# Tuning an antibody against a lipocalin-like protein

An isoleucine sits on a loop of this target, a lipocalin-like domain-containing protein from Erwiniaceae, offering a greasy side chain between a glycine and a glutamine. The site around it is built mostly from loops, with prolines and alanines set among polar and charged residues.

The target sequence: MKRLWFAVLLTGVSQLSCAAALDYSALQGRWQVKAVQVNGDGIQAVVENDPQYMGAEVTFSADKIIWTKGTKDRAIDPAIDNCTGQPTLTPADHNDPEMGYRVVNGFNVVCGKQPWGPGAVVTVPVRNTMTLYWYDGAILTMKKTK

The starting antibody Fv: VH: QVQLQESGPGLVKPSETLSLTCTVSGFSIKYYLWHWVRQAPGKGLEWLGVINDGGEAEYNTPFTSRLTISVDTSKNQFSLKLSSVTAADTAVYYCAREKHLYFDHWGQGTLVTVSS VL: EIVLTQSPDFQSVTPKEKVTITCRASQSVEYKLHWYQQKPDQSPKLLIKHALYLDSGIPSRFSGSGSGTDFTLTINSLEAEDAATYYCQQSRRRPYTFGQGTKLEIK

A model of the two together, with the target as the first chain:
């Protein structure tokens, strides 16, 4: 069982509890899906380490977000899942009882004037790792590769 | 390319069981979610239920006592059984694939008439 | 259960005109609202997903807007082939529900 709400702990991360702000520049770089998780509530289309997501890569740039690998004939579709407008962040207090988790210090991404991955939640990166709660219910562990 | 095709009897007598099969080609049924939706003649669309490849199903509330959806992954098919049918169950029945919370592919639909 | 109410139920429209169809949800569905086109004797066809995004191959004269409870499908210059019934559908919560439909006819 994956517990996704951080009761804070602890643990020696240097960016603990950065609740007040996340600068978009902290997300810039190339990220790869290294693990896929699902919550245990309800019927899910996604399985643990689902090959439809594993190895997909996305690059967050100053002016766009582009999926670059692992997308051909798979769950991520660059035609709709890319952002070609200016990315900005808005705080997301995500508490969804049907998903059985609560995201602390999460953010939605606004792509120009429209949402990126509508309902998706990015988290504050810790040690080049970030959790992306994808809008279809997949929980993606992202590892920065550049 | 993904294709869905409904098959089964087009005429069912009242009180009997309506049974349909959706055959999926061009994509493995073990991914995403698989739905049944119906449309009475001249009426709107009504969601019936969903199943995953593990056989877990969820049904719209009015149908929980009469509806069974099942899956056979070895045949790349999923099926619907609706028991104790009445004339109100006359409809076109569609199967559909859910990808990213929307129905991106639909079968062509099959009319089932409930009549004596 | 989330009820979706479309407006209007029916509209007779001249080619080249702008058409607006609305869908109102009884509670917020965020962006989990999708639009389908259904021509007579055909299955529904996905037009717009997540309120805003055209499906692949859908003409650019179609657009979607809105979030939360109020959504709009717009056809900016109606073509004769757009005569159809249009449905909104929410996927925020099961049971998934559809609007009652909006039928467009060409004058």
């Amino acid at each position: 069982m994956k517990r996704l709400w951080f009761a804070v702990l602890l643990t020696g991360v240097s960016q603990l509890s950065c609740a007040a702000a996340l600068d978009y520049s902290a997300l810039q770089g190339r990220w790869q899906v290294k693990a896929v998780q699902v919550n245990g509530d309800g019927i899910q289309a996604v399985v643990e380490n689902d090959p439809q997501y594993m190895g997909a890569e996305v690059t967050f740039s100053a002016d766009k977000i582009i999926w670059t690998k692992g997308t051909k004939d798979r769950a991520i579709d660059p035609a709709i899942d890319n952002c070609t407008g200016q990315p900005t962040l808005t705080p997301a207090d995500h508490n969804d009882p049907e998903m059985g988790y609560r995201v602390v210090n999460g953010f939605n991404v606004v792509c120009g004037k429209q949402p990126w991955g509508p309902g998706a939640v990015v988290t504050v990166p810790v040690r080049n790792t970030m959790t992306l709660y994808w809008y279809d219910g997949a929980i993606l562990t992202m590892k920065k590769t550049k | 390319q993904v294709q869905l095709q409904e098959s089964g009897p087009g005429l069912v007598k009242p009180s009997e069981t309506l049974s349909l099969t959706c055959t999926v080609s061009g994509f493995s049924i073990k991914y995403y979610l698989w739905h049944w939706v119906r449309q009475a003649p001249g009426k709107g669309l009504e969601w019936l239920g969903v199943i995953n490849d593990g056989g877990e199903a969820e049904y719209n509330t009015p149908f929980t006592s009469r509806l069974t959806i099942s899956v056979d992954t070895s045949k790349n098919q999923f099926s619907l059984k609706l028991s104790s049918v009445t004339a109100a169950d006359t409809a076109v029945y569609y199967c559909a694939r859910e990808k990213h919370l929307y129905f991106d592919h639909w079968g062509q639909g099959t009319l089932v008439t409930v009549s004596s | 259960e989330i009820v979706l109410t479309q407006s209007p139920d029916f509209q007779s429209v001249t080619p080249k005109e702008k058409v607006t169809i609305t869908c109102r949800a009884s509670q917020s569905v965020e962006y989990k609202l999708h639009w389908y086109q259904q021509k007579p004797d055909q299955s529904p066809k996905l037009l717009i997903k997540h309120a805003l995004y055209l499906d692949s191959g859908i003409p650019s004269r179609f657009s979607g807007s809105g979030s939360g409870t109020d959504f709009t499908l717009t056809i900016n210059s109606l073509e004769a082939e757009d005569a159809a019934t249009y449905y909104c559908q929410q996927s925020r919560r099961r049971p998934y529900t559809f609007g009652q439909g909006t039928k467009l006819e060409i004058k």

Antibody residues carry H: or L: for the heavy or light chain and are numbered sequentially along each, while target residues have no prefix. Every structure and every effect on binding described here was computed, and none was measured.

In the starting model, H:L33, H:N52 and H:E56 gathered around that isoleucine, I43. H:Y31 and H:Y32 met P51 and Q52, and H:H100 reached A75 and D136. The light chain's partners included I80, E98, P115 and P118. In each round, a script mutated the working design, the best one so far.

## Round 1: H:D53->G

H:D53, in CDR-H2, had no lasting contact with the target. The calculation favored its replacement by glycine, and the mutation entered the working design.

The glycine made no contact either, but CDR-H1 engaged differently. H:F27 settled against Q52, H:Y31 reached V47, and H:Y32 formed a backbone-to-backbone hydrogen bond with A45, while H:L33 let go of I43. Removing a charge or freeing the backbone may have helped the neighboring loop seat itself.

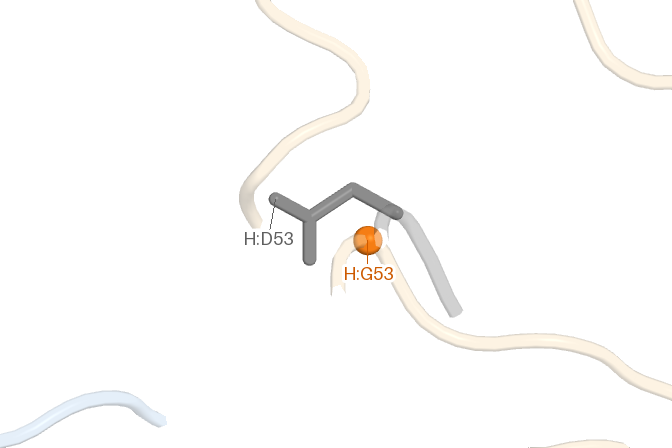
H:D53->G, with the old side chain in gray and the new residue in orange; target residues are blue in close-ups, but none is near enough to appear here. In every panel, a dashed line is a polar contact in that particular model; the text goes by what most predictions agree on, which may be fewer bonds.

## Round 2: L:Y53->N

In CDR-L2, L:Y53 hydrogen-bonded to the backbone of P115. Asparagine was neither favored nor disfavored, so tyrosine stayed.

The shorter side chain lost touch with the target, suggesting that the bond was dispensable. Elsewhere, H:E98 came near the like-charged D136 and L:H50 left P118, at no evident cost.

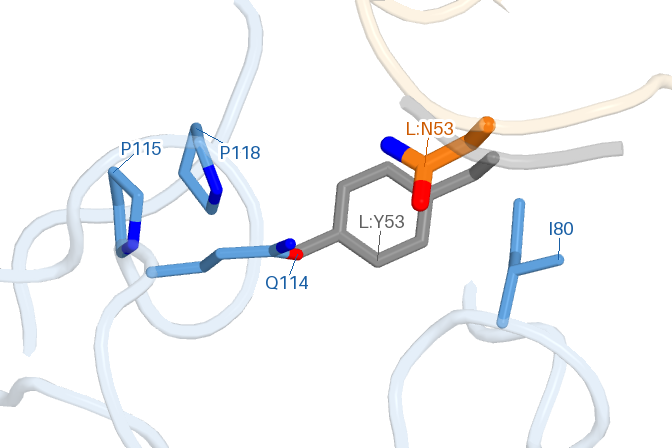
L:Y53->N beside target residues I80, Q114, P115 and P118.

## Round 3: H:L33->I and L:Y31->R

H:L33 in CDR-H1 rested on A45, and L:Y31 in CDR-L1 lay against P115. The pair of mutations was disfavored by the calculation and dropped.

Isoleucine kept the A45 contact, while arginine traded P115 for packing and a hydrogen bond with Q114. Losing a ring against proline could have hurt, as could branching close to the backbone at H:33, but the two effects were not separated.

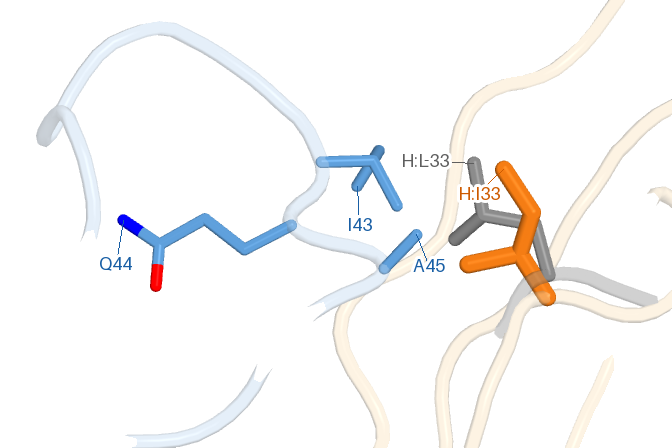
H:L33->I with target residues I43, Q44 and A45.

## Round 4: H:Y102->L and L:Y53->P

H:Y102 in CDR-H3 only grazed I80, and L:Y53 had its bond to the P115 backbone. The calculation disfavored this combination, and both tyrosines remained.

Neither replacement held on to the target. Since round 2 had given up the same bond harmlessly, likelier causes were proline's constraint on CDR-L2 or a loss of aromatic support for CDR-H3.

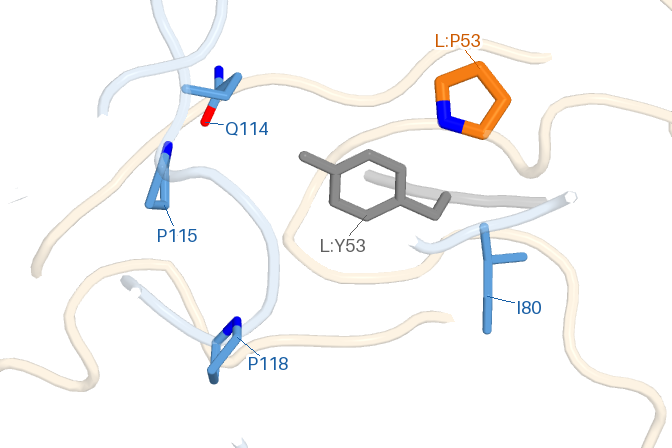
L:Y53->P near target residues I80, Q114, P115 and P118.

## Round 5: L:R94->E

This mutation reversed the charge of a CDR-L3 arginine that brushed I43. The calculation was indifferent, and the working design stood.

The glutamate formed a salt bridge with R3. Exposed ion pairs often gain little over being solvated, which may be why this one brought no advantage.

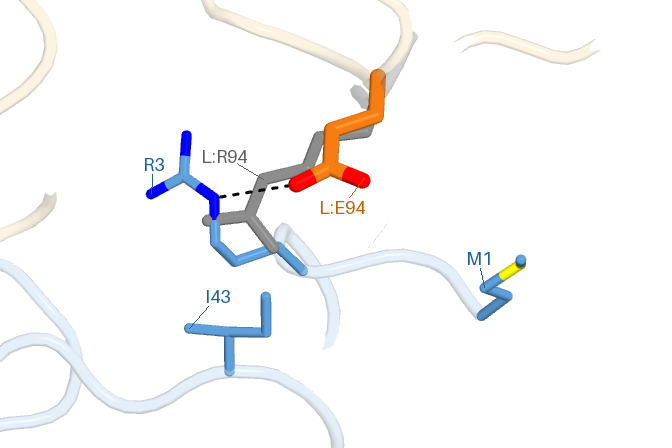
L:R94->E with target residues M1, R3 and I43.

## Round 6: H:F27->Q and L:L52->I

H:F27 in CDR-H1 leaned on Q52, and L:L52 in CDR-L2 on Q114. Together, the mutations were disfavored, and neither was kept.

Isoleucine still touched Q114, whereas glutamine found no stable partner. The lost ring against Q52 was the more visible suspect, though the light-chain change may have contributed.

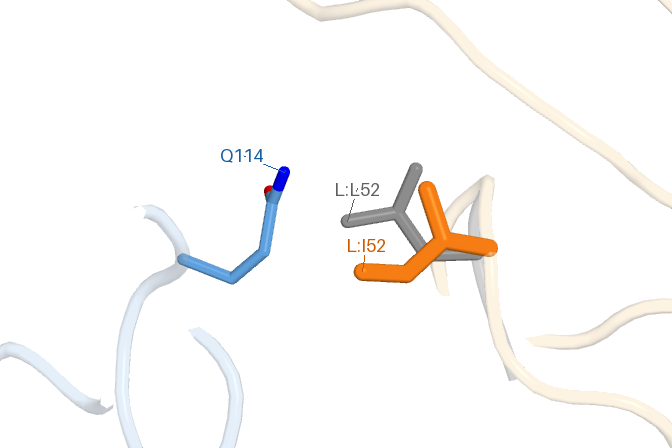
L:L52->I next to target residue Q114.

## Round 7: H:Y31->V and H:H100->I

H:Y31 spread across V47, D50, P51 and Q52. H:H100, in CDR-H3, nestled against A75 and Y135 and hydrogen-bonded to the A75 backbone. The calculation strongly disfavored the double mutation, which was discarded.

Valine retained only Q52. Isoleucine touched A75, Y135 and D136, but its side chain could not hydrogen-bond, and the backbone bond between H:Y32 and A45 also disappeared. Aliphatic side chains probably could not supply the flat surfaces and polar groups of these rings, although each mutation's share was unclear.

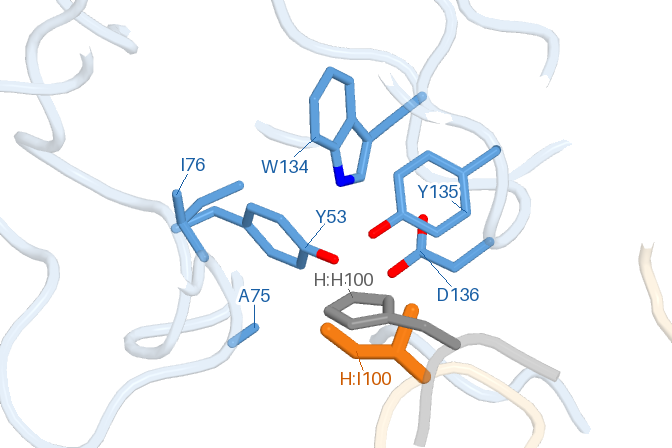
H:H100->I among target residues including A75, Y135 and D136.

## Round 8: L:Y31->H and L:R94->K

L:Y31 lay on P115, while L:R94 skimmed I43. Swapping in histidine and lysine left the prediction about level, so the working design did not change.

Histidine preserved the P115 contact, and lysine lightly touched target E98. A smaller ring seemed adequate against the proline.

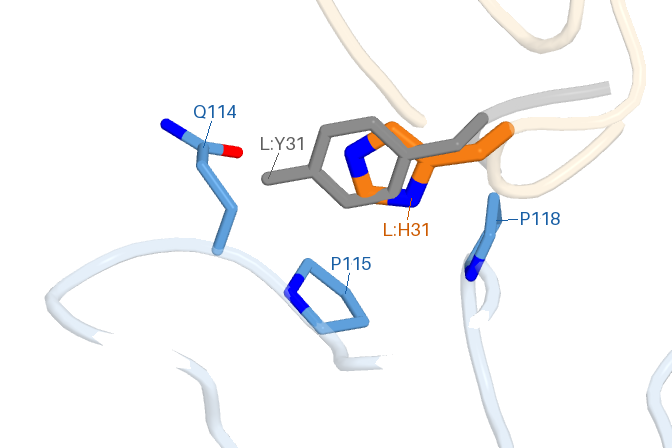
L:Y31->H with target residues Q114, P115 and P118.

## Round 9: H:H100->Y

Here the histidine that met A75 and Y135 was changed alone. Tyrosine was disfavored by the calculation, and histidine stayed.

The new residue still bonded to the A75 backbone and sat against Y135 and D136. Farther away, however, H:F27 lost Q52, and H:Y31 lost V47 and P51. The larger ring may have been accommodated at the expense of CDR-H1, suggesting that size matters here as well as hydrogen bonding.

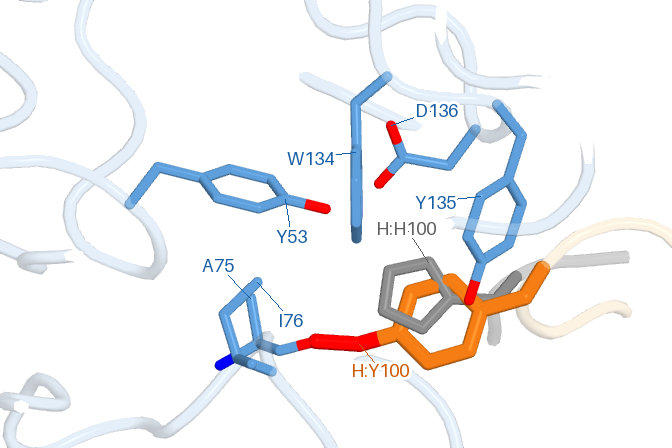
H:H100->Y with nearby target residues, including A75, Y135 and D136.

## Round 10: H:L33->Y

The leucine resting on A45 became a tyrosine. This mutation was strongly disfavored and set aside.

Tyrosine hydrogen-bonded to the backbones of I43 and A45 and pressed against I43, Q44, A45 and D136, so the new contacts did not explain the result. H:E98 approached D136 and L:H50 left P118, but both had also happened in neutral rounds. Perhaps the bulky ring crowded a space better shaped for leucine.

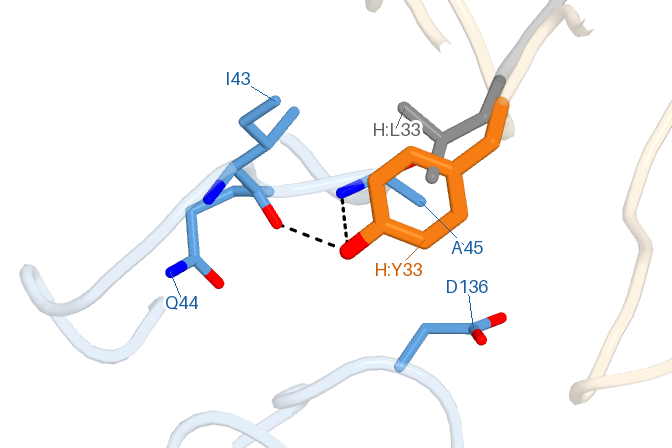
H:L33->Y with target residues I43, Q44, A45 and D136.

## Round 11: L:Y53->R

Arginine replaced the tyrosine bonded to the P115 backbone. The calculation showed no real preference, and tyrosine was retained.

Arginine lay against G117 and hydrogen-bonded to Y135 and the backbones of P115 and G117. H:H100 also gained bonds to target Y53 and D136. With neither this richer network nor round 2's lost contact changing the outcome, hydrogen bonds from L:53 appeared to count for little.

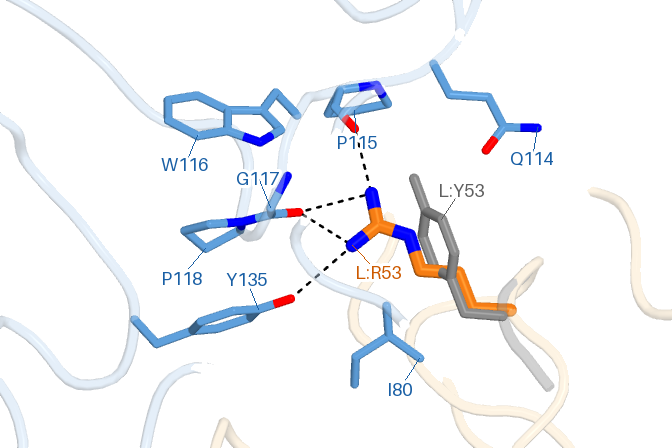
L:Y53->R among target residues including P115, G117 and Y135.

## Round 12: H:F27->T and L:K49->F

H:F27 touched Q52, and the framework residue L:K49 lay against I80. The calculation disfavored the pair, so it went no further.

Phenylalanine kept the I80 contact, but threonine lost Q52 and the antibody shifted on the target. H:Y31 came off V47 and P51, and H:Y32 lost its backbone bond to A45. As in round 6, the result fitted a role for the H:F27 ring without isolating it.

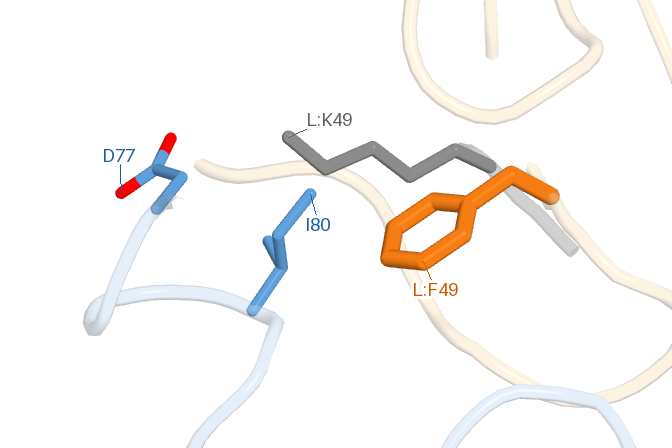
L:K49->F beside target residues D77 and I80.

## Round 13: H:E56->Q and L:K32->N

H:E56 in CDR-H2 made only glancing contact with I43 and Q44, and L:K32 in CDR-L1 had no regular partner on the target. This pair was favored by the calculation, and both mutations joined the working design.

Glutamine settled onto I43, while asparagine stayed clear of the target. A neutral amide is cheaper to desolvate than a carboxylate, which plausibly let it approach the hydrophobic isoleucine. L:E30 also no longer sat near the like-charged D96, though the same was true in disfavored rounds 3 and 6.

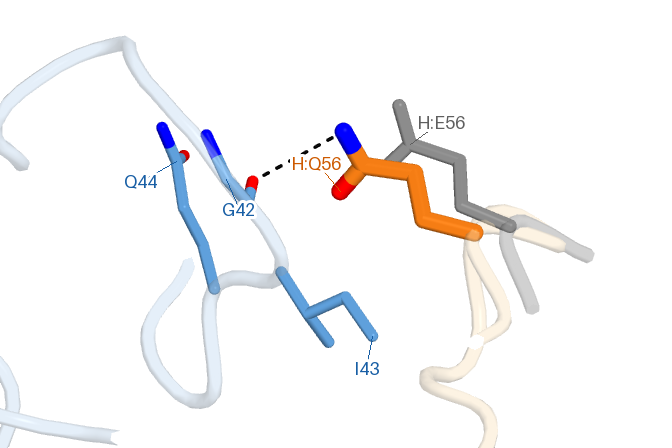
H:E56->Q with target residues G42, I43 and Q44.

## Round 14: L:N32->K

The new asparagine, which had no persistent target contact, was turned back into lysine. The reversal was neither favored nor disfavored, so asparagine remained.

Lysine did not engage the target either. Because this variant kept H:Q56 and fared about as well, it pointed to H:E56->Q as the source of the previous gain.

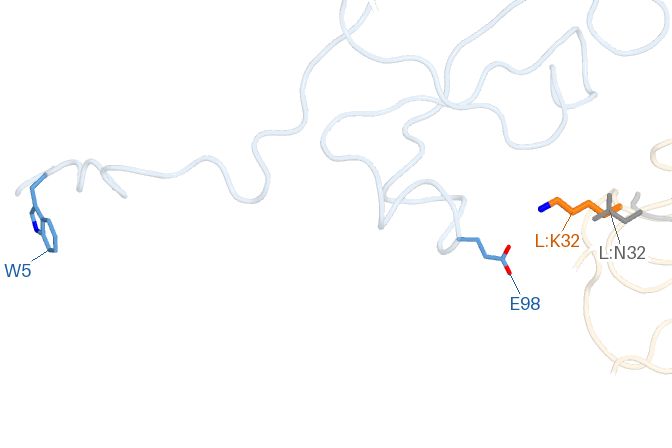
L:N32->K with target residues W5 and E98.

## Round 15: L:S91->A

L:S91 in CDR-L3 made no sustained contact with the target. Removing its hydroxyl made little difference to the calculation, and serine was kept.

Alanine also stayed off the target, and the loop presumably did not depend on the hydroxyl.

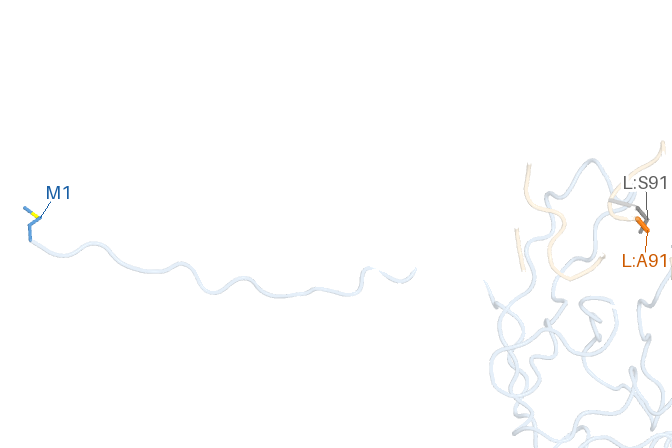
L:S91->A with target residue M1.

## Round 16: L:Q90->W

The neighboring L:Q90 likewise lacked a stable target contact. Tryptophan came out roughly even and was not adopted.

Even this large ring found no lasting partner, suggesting that the position lay outside the effective interface.

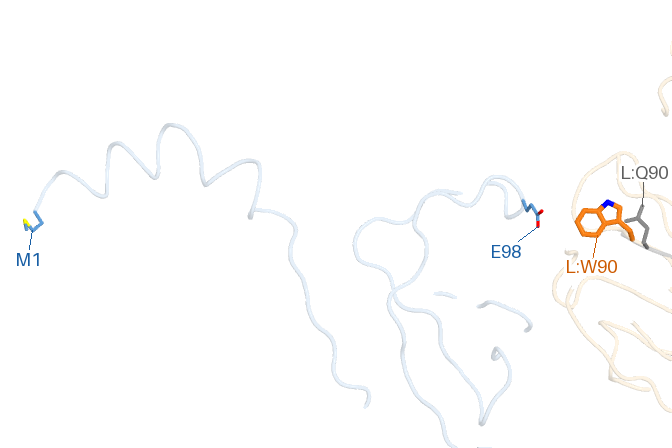
L:Q90->W with target residues M1 and E98.

## The resulting design

The best design overall: VH: QVQLQESGPGLVKPSETLSLTCTVSGFSIKYYLWHWVRQAPGKGLEWLGVINGGGQAEYNTPFTSRLTISVDTSKNQFSLKLSSVTAADTAVYYCAREKHLYFDHWGQGTLVTVSS VL: EIVLTQSPDFQSVTPKEKVTITCRASQSVEYNLHWYQQKPDQSPKLLIKHALYLDSGIPSRFSGSGSGTDFTLTINSLEAEDAATYYCQQSRRRPYTFGQGTKLEIK

It carried H:D53->G, H:E56->Q and L:K32->N. The calculation strongly favored it over the start, although confidence in its predicted interface was only moderate.

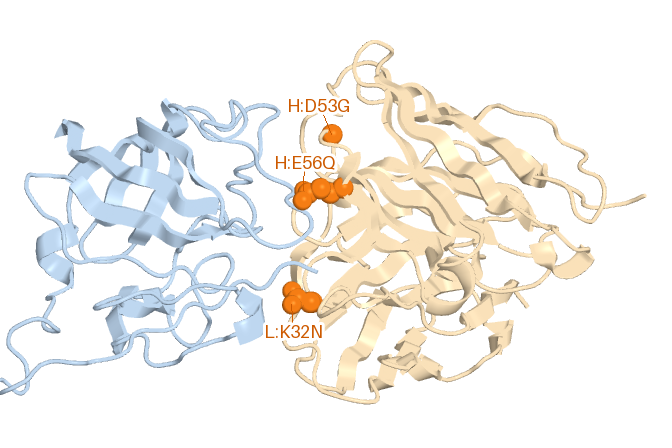
The final complex, with the target in pale blue, the antibody in pale orange and the side chains that differ from the start as orange spheres.

## What this target wants from a binder

The predictions favor an aromatic CDR-H1 laid along the target loop from A45 to Q52. In the final model, H:F27 met Q52, H:Y31 covered V47, P51 and Q52, and H:Y32 hydrogen-bonded to Q52 and the backbones of A45 and A75. The case for the rings at H:27 and H:31 rests on paired mutations, and H:Y32 was never varied. Single mutations support leucine over tyrosine at H:33, against A45, and histidine over tyrosine at H:100, against A75 and Y135.

In CDR-H2, the predictions favor shedding two negative charges, with glycine at H:53 and a neutral glutamine at H:56 beside I43.

The light chain supplied modelled salt bridges from L:K49 to D77 and from L:R92 to E98, along with packing around I80 and a ring at L:31 against P115. It looked more forgiving, tolerating polar replacements at L:53 and either charge at L:94.

The predictions argue against extra bulk at H:33 or H:100 and, less directly, against stripping the heavy chain of its interface rings. They also give no reason to chase contacts for their own sake: added hydrogen bonds accompanied both a neutral result and a large loss, while a glycine that touched nothing on the target improved predicted binding.